# Engineering a minibinder against a Leptolyngbya TNase-like protein

The target is a TNase-like domain-containing protein from an unclassified Leptolyngbya cyanobacterium, and the sequence used here may be just one domain of it. The binder is a 69-residue miniprotein. All structures and effects on binding described below are computed, and none has been measured in the laboratory.

Target sequence: MPATAAQQFQLQSRPQAERAEVVSVHDGDTLTVRQNWQTFKVRLCGIDAPELSQPRGAESKAQLQALLPPGQMVSLFISDTDRYGRKVAEVYISAHSQQTGAEKEVNYEQVVTGNAYVYPRYVDGCPNGFLLVQGEAIAQQSRVGVWQRSGLVEPWEYRRQQRKKGNY

Starting binder: MSEAERERKIALAAELMAKLEKTSQLLDEAKAQGDPGSPDAAAREAYMKELRAGMRRTVYEYRKIMRQL

Predicted complex (target, then binder):
């Protein structure tokens, strides 16, 4: 009996990245992608970007747009679907077929540039959560993005405050 | 703040980062073990739940210290 069937089953039993094309970026941690003629929203796992109405929300979105222009191919490692129906994922800018191992994780890039915070409530559910924490430490020490000044309200606290005022 | 107080906070931040690294390693090890149908599955899930709660607390503590620097 050839061993190819057992080897093929072993490879198929491991998680595989899903390929998708960027359609648009909504804010610093949310985008829409297209896959197989269908679109869905992707929420970057383990991070939380300033709301568009918060200081630096527009800058955070602009950074994500620069990483993920329309038509950009990405690899998605989806870990969950949240209560809003968004796929919670680690997003990679795919290397070309000749590139060996060089991938850039967009979640990490948002954090290390100070364009998003680690989301303490959810970071433990992301496979690369510790890398995100290290990236945040770098951004804090470098005083970039949201770390350029003190006193900024984290997005989850901002949303809590807005709910008390009826804005959400 | 005094230089001595600043140095103590820097040392504490480093300790918290090391704790996060160890917690992450333990969580990865627990995730790698596993027969979902085994008698050990419930215990493993409870252990992982405690590790995740610890990670969340340590991240909050780390951020608190870093905001003071």
């Amino acid at each position: 009996m050839p061993a190819t069937a057992a080897q093929q089953f072993q490879l198929q039993s491991r998680p595989q990245a899903e390929r998708a094309e960027v359609v648009s970026v909504h804010d610093g941690d949310t985008l829409t992608v297209r896959q197989n003629w269908q679109t869905f929203k992707v929420r970057l796992c383990g991070i939380d970007a300033p709301e568009l109405s918060q200081p630096r929300g527009a800058e955070s979105k602009a950074q994500l747009q620069a990483l993920l222009p329309p038509g950009q191919m990405v690899s998605l490692f989806i870990s969950d679907t949240d209560r809003y129906g968004r796929k919670v994922a680690e997003v990679y800018i795919s290397a070309h077929s000749q590139q060996t191992g060089a991938e850039k994780e967009v979640n990490y890039e948002q954090v290390v540039t100070g364009n998003a915070y680690v989301y303490p409530r959810y970071v433990d559910g992301c496979p690369n959560g510790f890398l995100l924490v290290q990236g945040e430490a770098i951004a804090q020490q470098s005083r970039v993005g949201v770390w350029q000044r003190s006193g900024l309200v984290e997005p989850w606290e901002y949303r809590r405050q807005q709910r008390k005022k009826g804005n959400y | 703040m005094s230089e001595a107080e600043r140095e103590r906070k820097i040392a504490l931040a480093a300790e918290l980062m090391a704790k996060l690294e160890k917690t992450s390693q333990l969580l990865d090890e627990a995730k790698a073990q596993g027969d979902p149908g085994s008698p050990d599955a419930a215990a493993r899930e409870a252990y992982m739940k405690e590790l995740r709660a610890g990670m969340r607390r340590t991240v909050y503590e780390y951020r608190k210290i870093m905001r003071q620097l």

The site combines helical residues of the target, including D124, F130, V133, E136, Q140 and W156, with loop residues such as V118, P120, R121 and E154. Initially, the binder's first helix lies against F130 and V133, while its second helix meets the rest.

Mutations are always in the binder, and residues numbered above 100 always belong to the target. Each variant is made from, and compared with, the best design so far, called the parent.

## 1. E21->D/L69->I

The E21->D/L69->I variant is predicted to lose affinity, so the starting design remains the parent. Binder E21 packs against target F130, while L69, at the chain's end, has no steady contact. Aspartate is one methylene shorter than glutamate and may offer the ring less nonpolar surface. The variant has no reliable pose in which to check this.

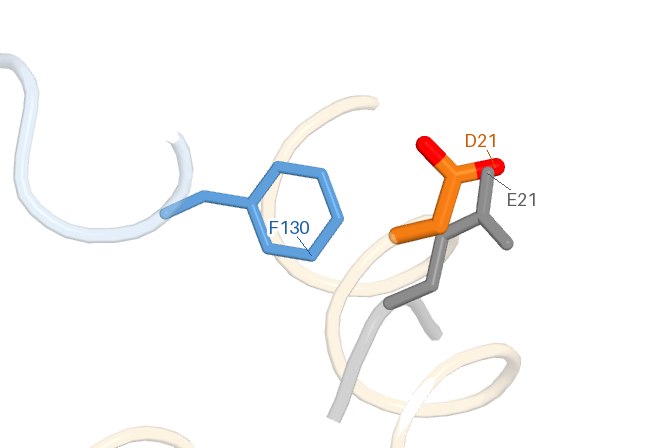
E21->D beside target F130, with the old side chain in gray, the new one in orange and the target in blue. In every panel, a dashed line is a polar contact in that particular model; the description keeps to bonds found in a majority of the models.

## 2. V59->R/R67->K

Next comes V59->R/R67->K, which is predicted to hurt binding badly and is discarded. In the parent, V59 rests on target P120 and R67 forms a salt bridge with target E154. The variant cannot be placed with confidence. Lysine preserves the charge at 67, so the likelier problem is a long, charged arginine replacing a compact hydrophobic residue.

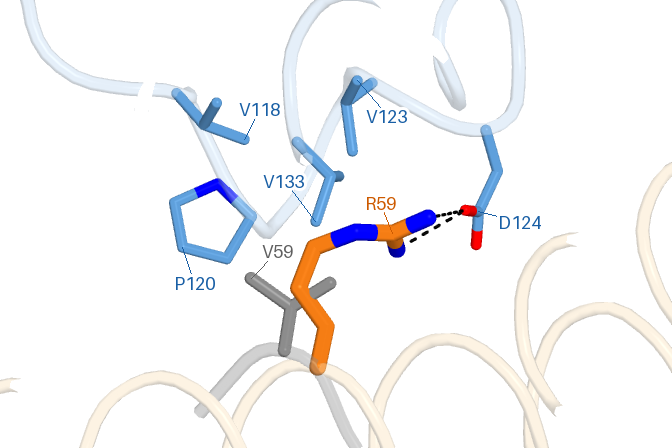
V59->R among target V118, P120, V123, D124 and V133.

## 3. L20->Y/R56->W

Upon L20->Y/R56->W, the complex is predicted to form far less readily, and neither mutation is kept. L20 packs on target F130, while R56 lies against target R121 and pairs with D124. Tyrosine adds bulk and a hydroxyl at a hydrophobic contact, and tryptophan cannot form the salt bridge. Either could explain why no convincing pose emerges.

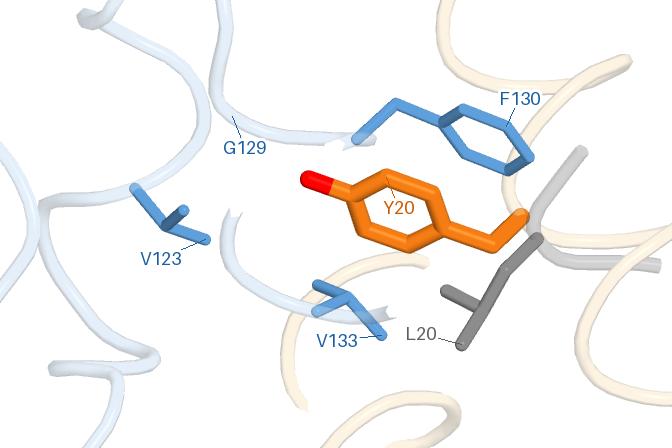
L20->Y near target V123, G129, F130 and V133.

## 4. E21->Y/M66->F

The complex bearing E21->Y/M66->F is predicted to be much looser, and the parent stands. E21 and M66 contact target F130 and Q140, respectively. Both are flexible side chains, and their rigid aromatic replacements may be harder to accommodate. The variant's position on the target is too uncertain to show whether either ring fits.

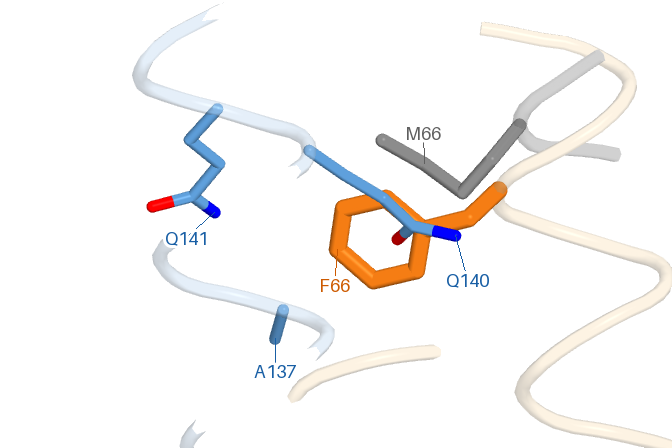
M66->F near target A137, Q140 and Q141.

## 5. K31->Q/G37->D

Incorporating K31->Q/G37->D is expected to boost affinity greatly, and this variant becomes the parent. K31 only grazes target D124, and Q31, G37 and D37 have no steady target contact, so the contacts do not explain the gain. The pair lowers the binder's net charge and replaces a flexible loop glycine, either of which might act indirectly.

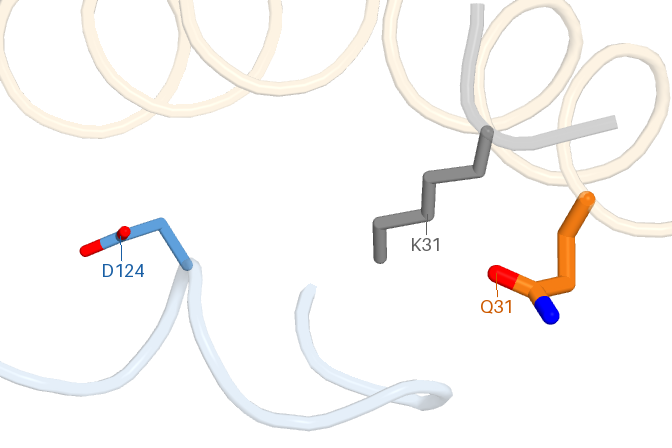
K31->Q near target D124.

## 6. E29->Q/K64->R

Grafting E29->Q/K64->R onto the parent improves its predicted grip, and both mutations are carried forward. Neither position steadily touches the target, before or after. Elsewhere, binder R56 gains a hydrogen bond to the backbone of target R121. That bond may contribute, but how these mutations would promote it is unclear.

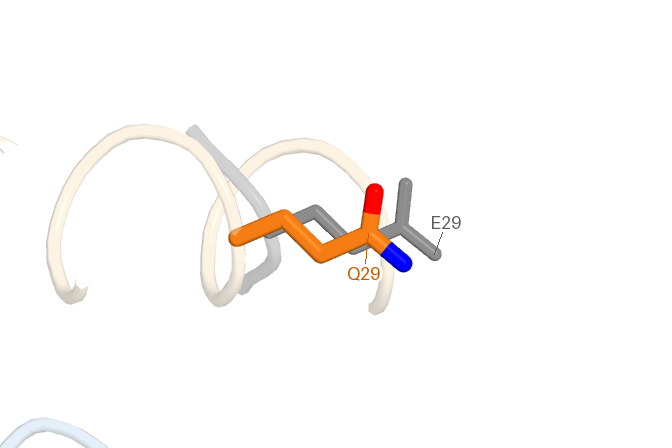
E29->Q, with no target residue close enough to be drawn.

## 7. M55->F

The M55->F variant gains predicted affinity and becomes the parent. Phenylalanine packs against target D124, G129 and F130, just as methionine does, while neighboring R56 trades its hydrogen bond to the R121 backbone for packing on that residue. Because glycine has no side chain, G129 plausibly leaves room for a broad, flat ring to settle beside F130. With only one mutation, the gain can be assigned to this position.

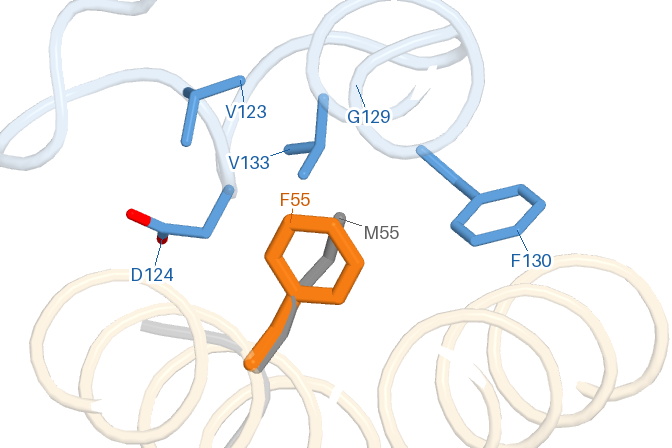
M55->F among target V123, D124, G129, F130 and V133.

## 8. R63->Q

Consider R63->Q, which leaves predicted binding about the same and is not adopted. R63 packs on target P120 and W156 and forms salt bridges with E136 and E154. Glutamine retains only the P120 packing, but hydrogen bonds to E136 and the V118 backbone, while the backbone of binder M66 gains a hydrogen bond to target Q140. These neutral bonds apparently compensate for the lost ion pairs.

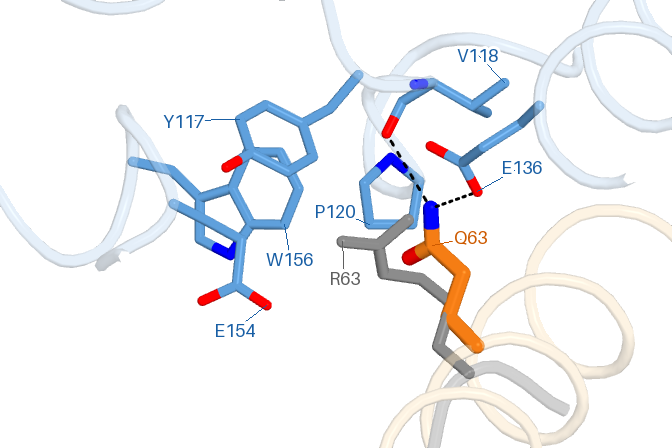
R63->Q among target Y117, V118, P120, E136, E154 and W156.

## 9. D28->R/V59->F

Upon D28->R/V59->F, the complex is predicted to form less readily, so the parent is retained. R28 reaches target Q10, where D28 has no steady partner. V59 packs on target P120 and V123, whereas F59 meets V118, P120 and V133.

The neighbors rearrange too. Binder R63 gains a hydrogen bond to the V118 backbone, F55 leaves G129 for V123 and V133, M17 loses Q134, and L20 loses V133. The larger ring may disturb an already good fit, although R28 could also be responsible. New contacts need not make a better interface.

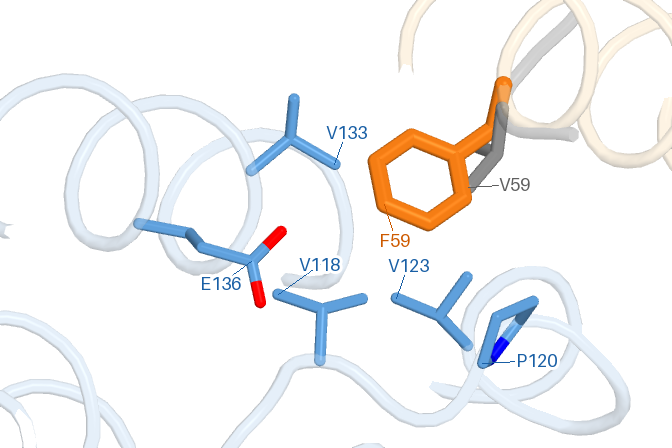
V59->F among target V118, P120, V123, V133 and E136.

## 10. L20->Y/M66->F

The complex bearing L20->Y/M66->F is expected to be far looser than the parent's, and the variant is dropped. L20 normally packs on target F130 and V133, and M66 on Q140, but no dependable pose is found with rings at both positions. Each mutation has appeared in an earlier unfavorable pair, which casts suspicion on both without isolating either.

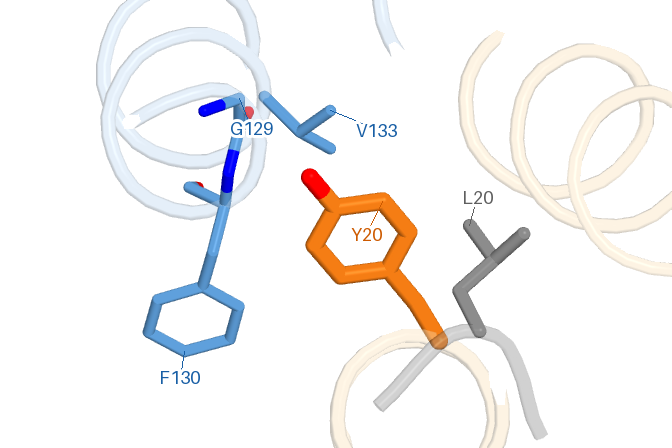
L20->Y near target G129, F130 and V133.

## 11. E21->Q/M66->V

Incorporating E21->Q/M66->V is not expected to alter affinity appreciably, and the parent stays. Q21 packs on target F130 as E21 does, suggesting that side-chain shape matters more here than charge. V66 only brushes target Q140, and binder L20 loses its contact with V133. Close packing at position 66 therefore seems dispensable.

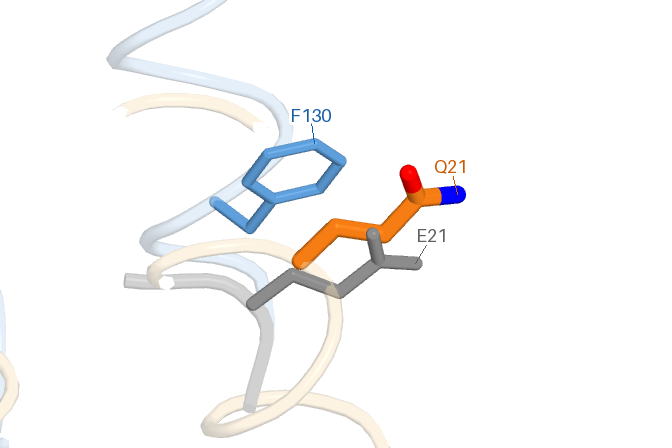
E21->Q beside target F130.

## 12. R67->H

Grafting R67->H onto the parent leaves its predicted grip essentially unchanged, so arginine is retained. The salt bridge to target E154 gives way to a hydrogen bond from histidine, and binder R63 gains a hydrogen bond to the target's V118 backbone. E154 appears to accept a polar partner without requiring a full positive charge.

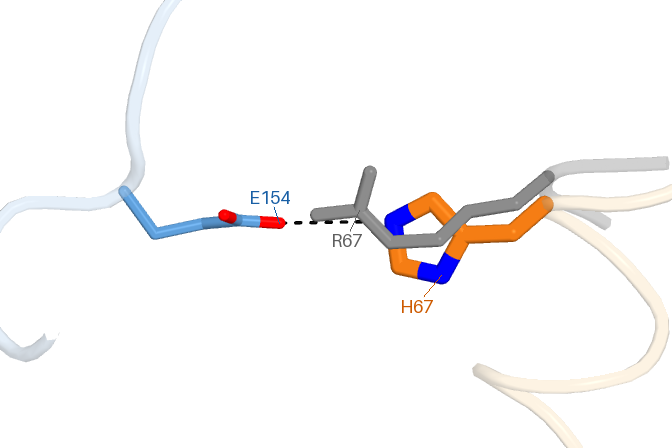
R67->H beside target E154.

## 13. L20->A/F55->Q

The L20->A/F55->Q variant suffers a large predicted loss of affinity and is set aside. In the parent, L20 and F55 both pack on target F130, with L20 also covering V133 and F55 covering D124 and G129. Alanine removes most of one hydrophobic side chain, and glutamine makes the other polar. No trustworthy pose remains, probably because this nonpolar cluster is stripped from both helices at once.

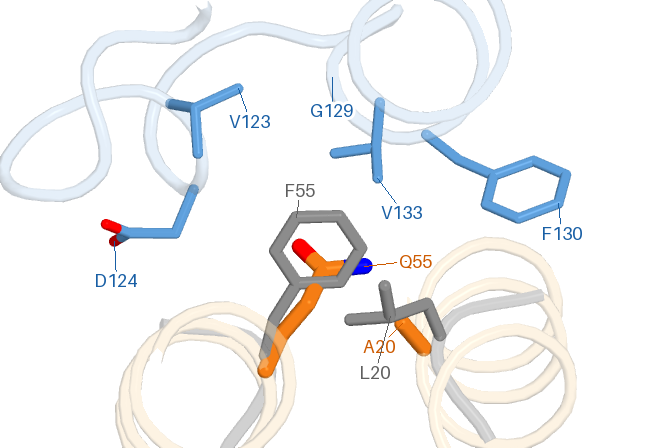
L20->A/F55->Q, laid onto the parent's pose, with target V123, D124, G129, F130 and V133.

## 14. E21->V/R63->Y

Now take E21->V/R63->Y, which is predicted to hurt binding severely and is not kept. The parent's E21 lies on target F130, and its R63 reaches P120, W156, E136 and E154. Tyrosine may be too bulky and rigid for a polar niche that accepts arginine or glutamine. Valine, short and poorly suited to helices, could also contribute. The variant's pose is too uncertain to judge.

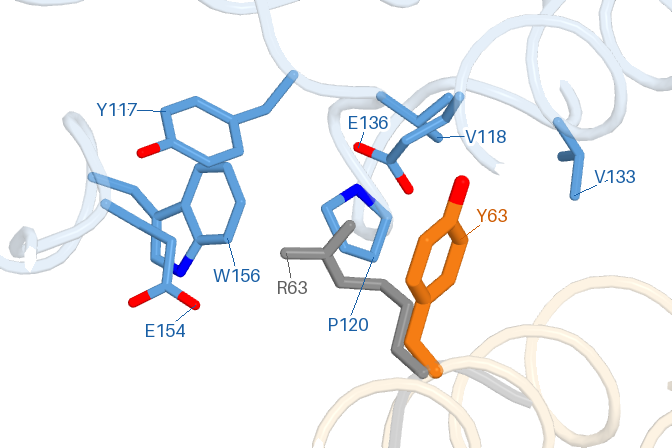
R63->Y, laid onto the parent's pose, with target Y117, V118, P120, V133, E136, E154 and W156.

## 15. E21->R/S24->D

Upon E21->R/S24->D, the complex is predicted to form much less readily, and the parent is unchanged. E21 and S24 both pack on target F130, but their replacements leave it as the binder shifts. D24 packs and forms a salt bridge with target R121, which R21 merely skims. Binder L20 also loses V133, and R56 loses R121. The new ion pair seems a poor exchange for the original packing.

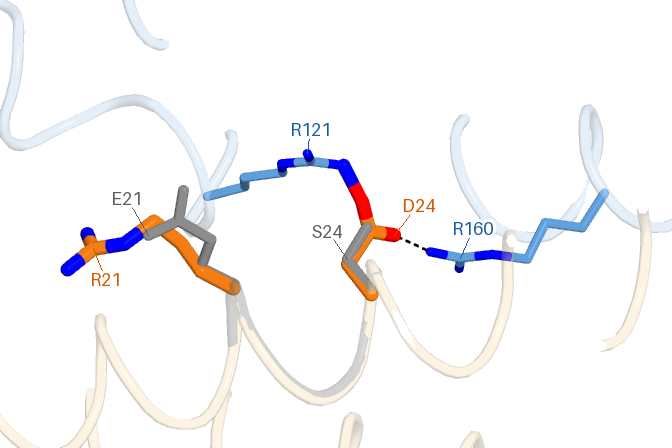
E21->R/S24->D with target R121 and R160, the old binder laid onto the new pose.

## 16. F55->I/R56->K

The complex bearing F55->I/R56->K is predicted to be far looser, so both mutations are rejected. K56 keeps the packing and salt bridge with target D124, and hydrogen bonds to the R121 backbone instead of packing on that residue. I55 still touches D124 but loses G129 and F130. This lost coverage is the likelier cause, suggesting that position 55 needs reach as well as hydrophobicity.

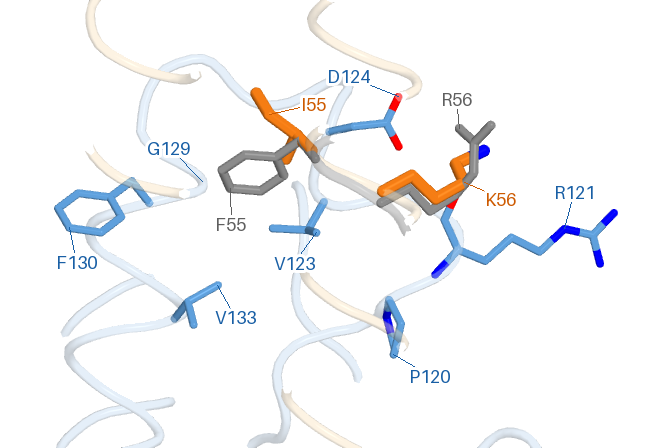
F55->I/R56->K among target P120, R121, V123, D124, G129, F130 and V133.

## 17. Y60->R/M66->L

Incorporating Y60->R/M66->L is expected to reduce affinity, and the parent stays. Y60 packs on target P120, whereas R60 makes only glancing contact with P120 and R121. L66 keeps the packing on target Q140 and adds a hydrogen bond through its own backbone, while binder F55 gains contact with V123. Aromatic rings pack well against proline, so losing the tyrosine is the more plausible cost.

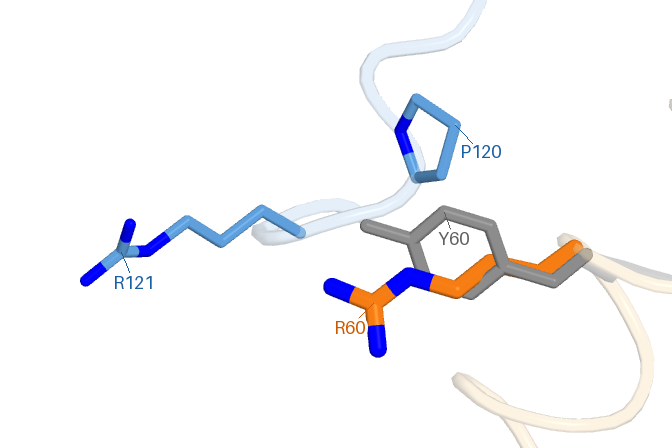
Y60->R near target P120 and R121.

## 18. Y60->E/Y62->T

Grafting Y60->E/Y62->T onto the parent greatly loosens its predicted grip, and the variant is discarded. E60 still contacts target P120, but T62 loses the packing that Y62 makes on V133. The binder shifts, with M17 leaving F130 and R63 gaining a hydrogen bond to the V118 backbone. The tyrosines may help seat the second helix, though their separate contributions are unresolved.

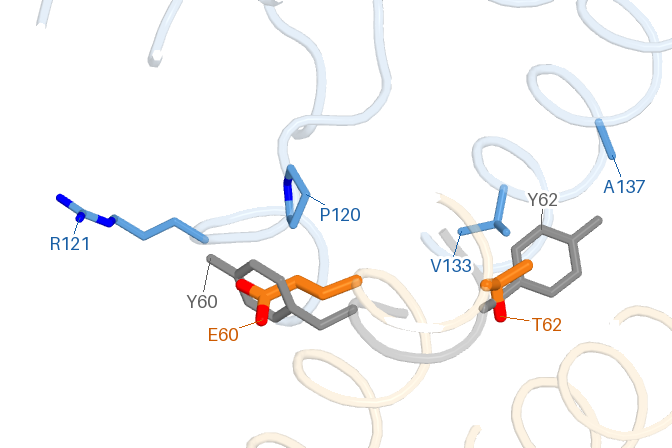
Y60->E/Y62->T near target P120, R121, V133 and A137.

## 19. R67->K

The R67->K variant keeps roughly the same predicted affinity and does not replace the parent. Lysine preserves the salt bridge with target E154. Although the parent has changed since variant 2, this tolerance points to V59->R as the main source of that earlier loss.

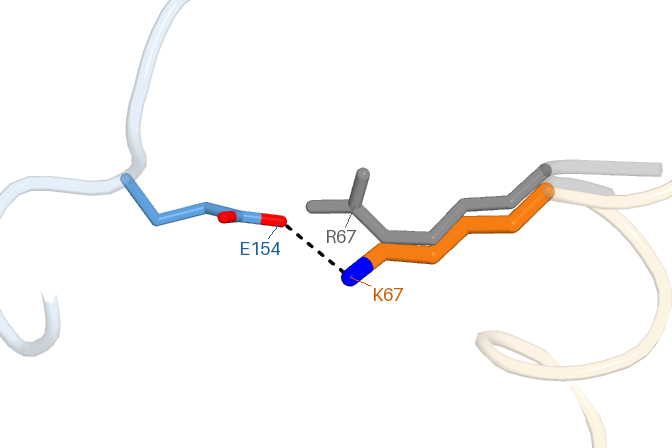
R67->K beside target E154.

## What this target wants from a binder

The best design is variant 7, which carries E29->Q/K31->Q/G37->D/M55->F/K64->R. It has a confidently modelled interface and is predicted to bind far better than the starting design.

Final binder: MSEAERERKIALAAELMAKLEKTSQLLDQAQAQGDPDSPDAAAREAYMKELRAGFRRTVYEYRRIMRQL

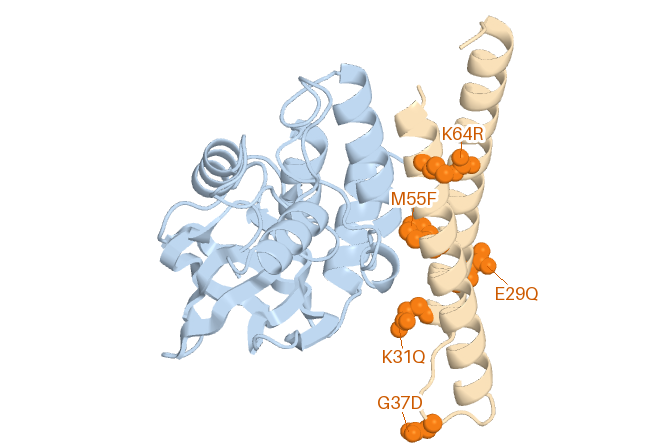
The whole final complex, with the target in pale blue, the binder in pale orange and the side chains that differ from the start as orange spheres.

The predictions favor nonpolar coverage of target G129, F130 and V133. Phenylalanine at binder position 55 has the clearest support, accompanied by M17, L20 and Y62. Beside F130, position 21 accepts glutamate or glutamine, with a small serine at 24. At target P120, the preferred arrangement is a compact valine at 59 and an aromatic tyrosine at 60.

Around this core, the predictions favor polar partners for the target's acidic residues. R56 pairs with D124, arginine or glutamine at 63 engages E136, and arginine, lysine or histidine at 67 serves E154. Q29, Q31, D37 and R64 are worth retaining, although they arrive in pairs and their predicted benefit has no direct contact to explain it.

The predictions disfavor new aromatic rings at 20, 21, 56, 59, 63 and 66, charge at 24, 59 or 60, and smaller or more polar side chains at 20, 55 and 62. These warnings come from paired mutations, so each is provisional. Overall, the computed results favor preserving the fit around target F130 and P120 over adding bulk or extra salt bridges.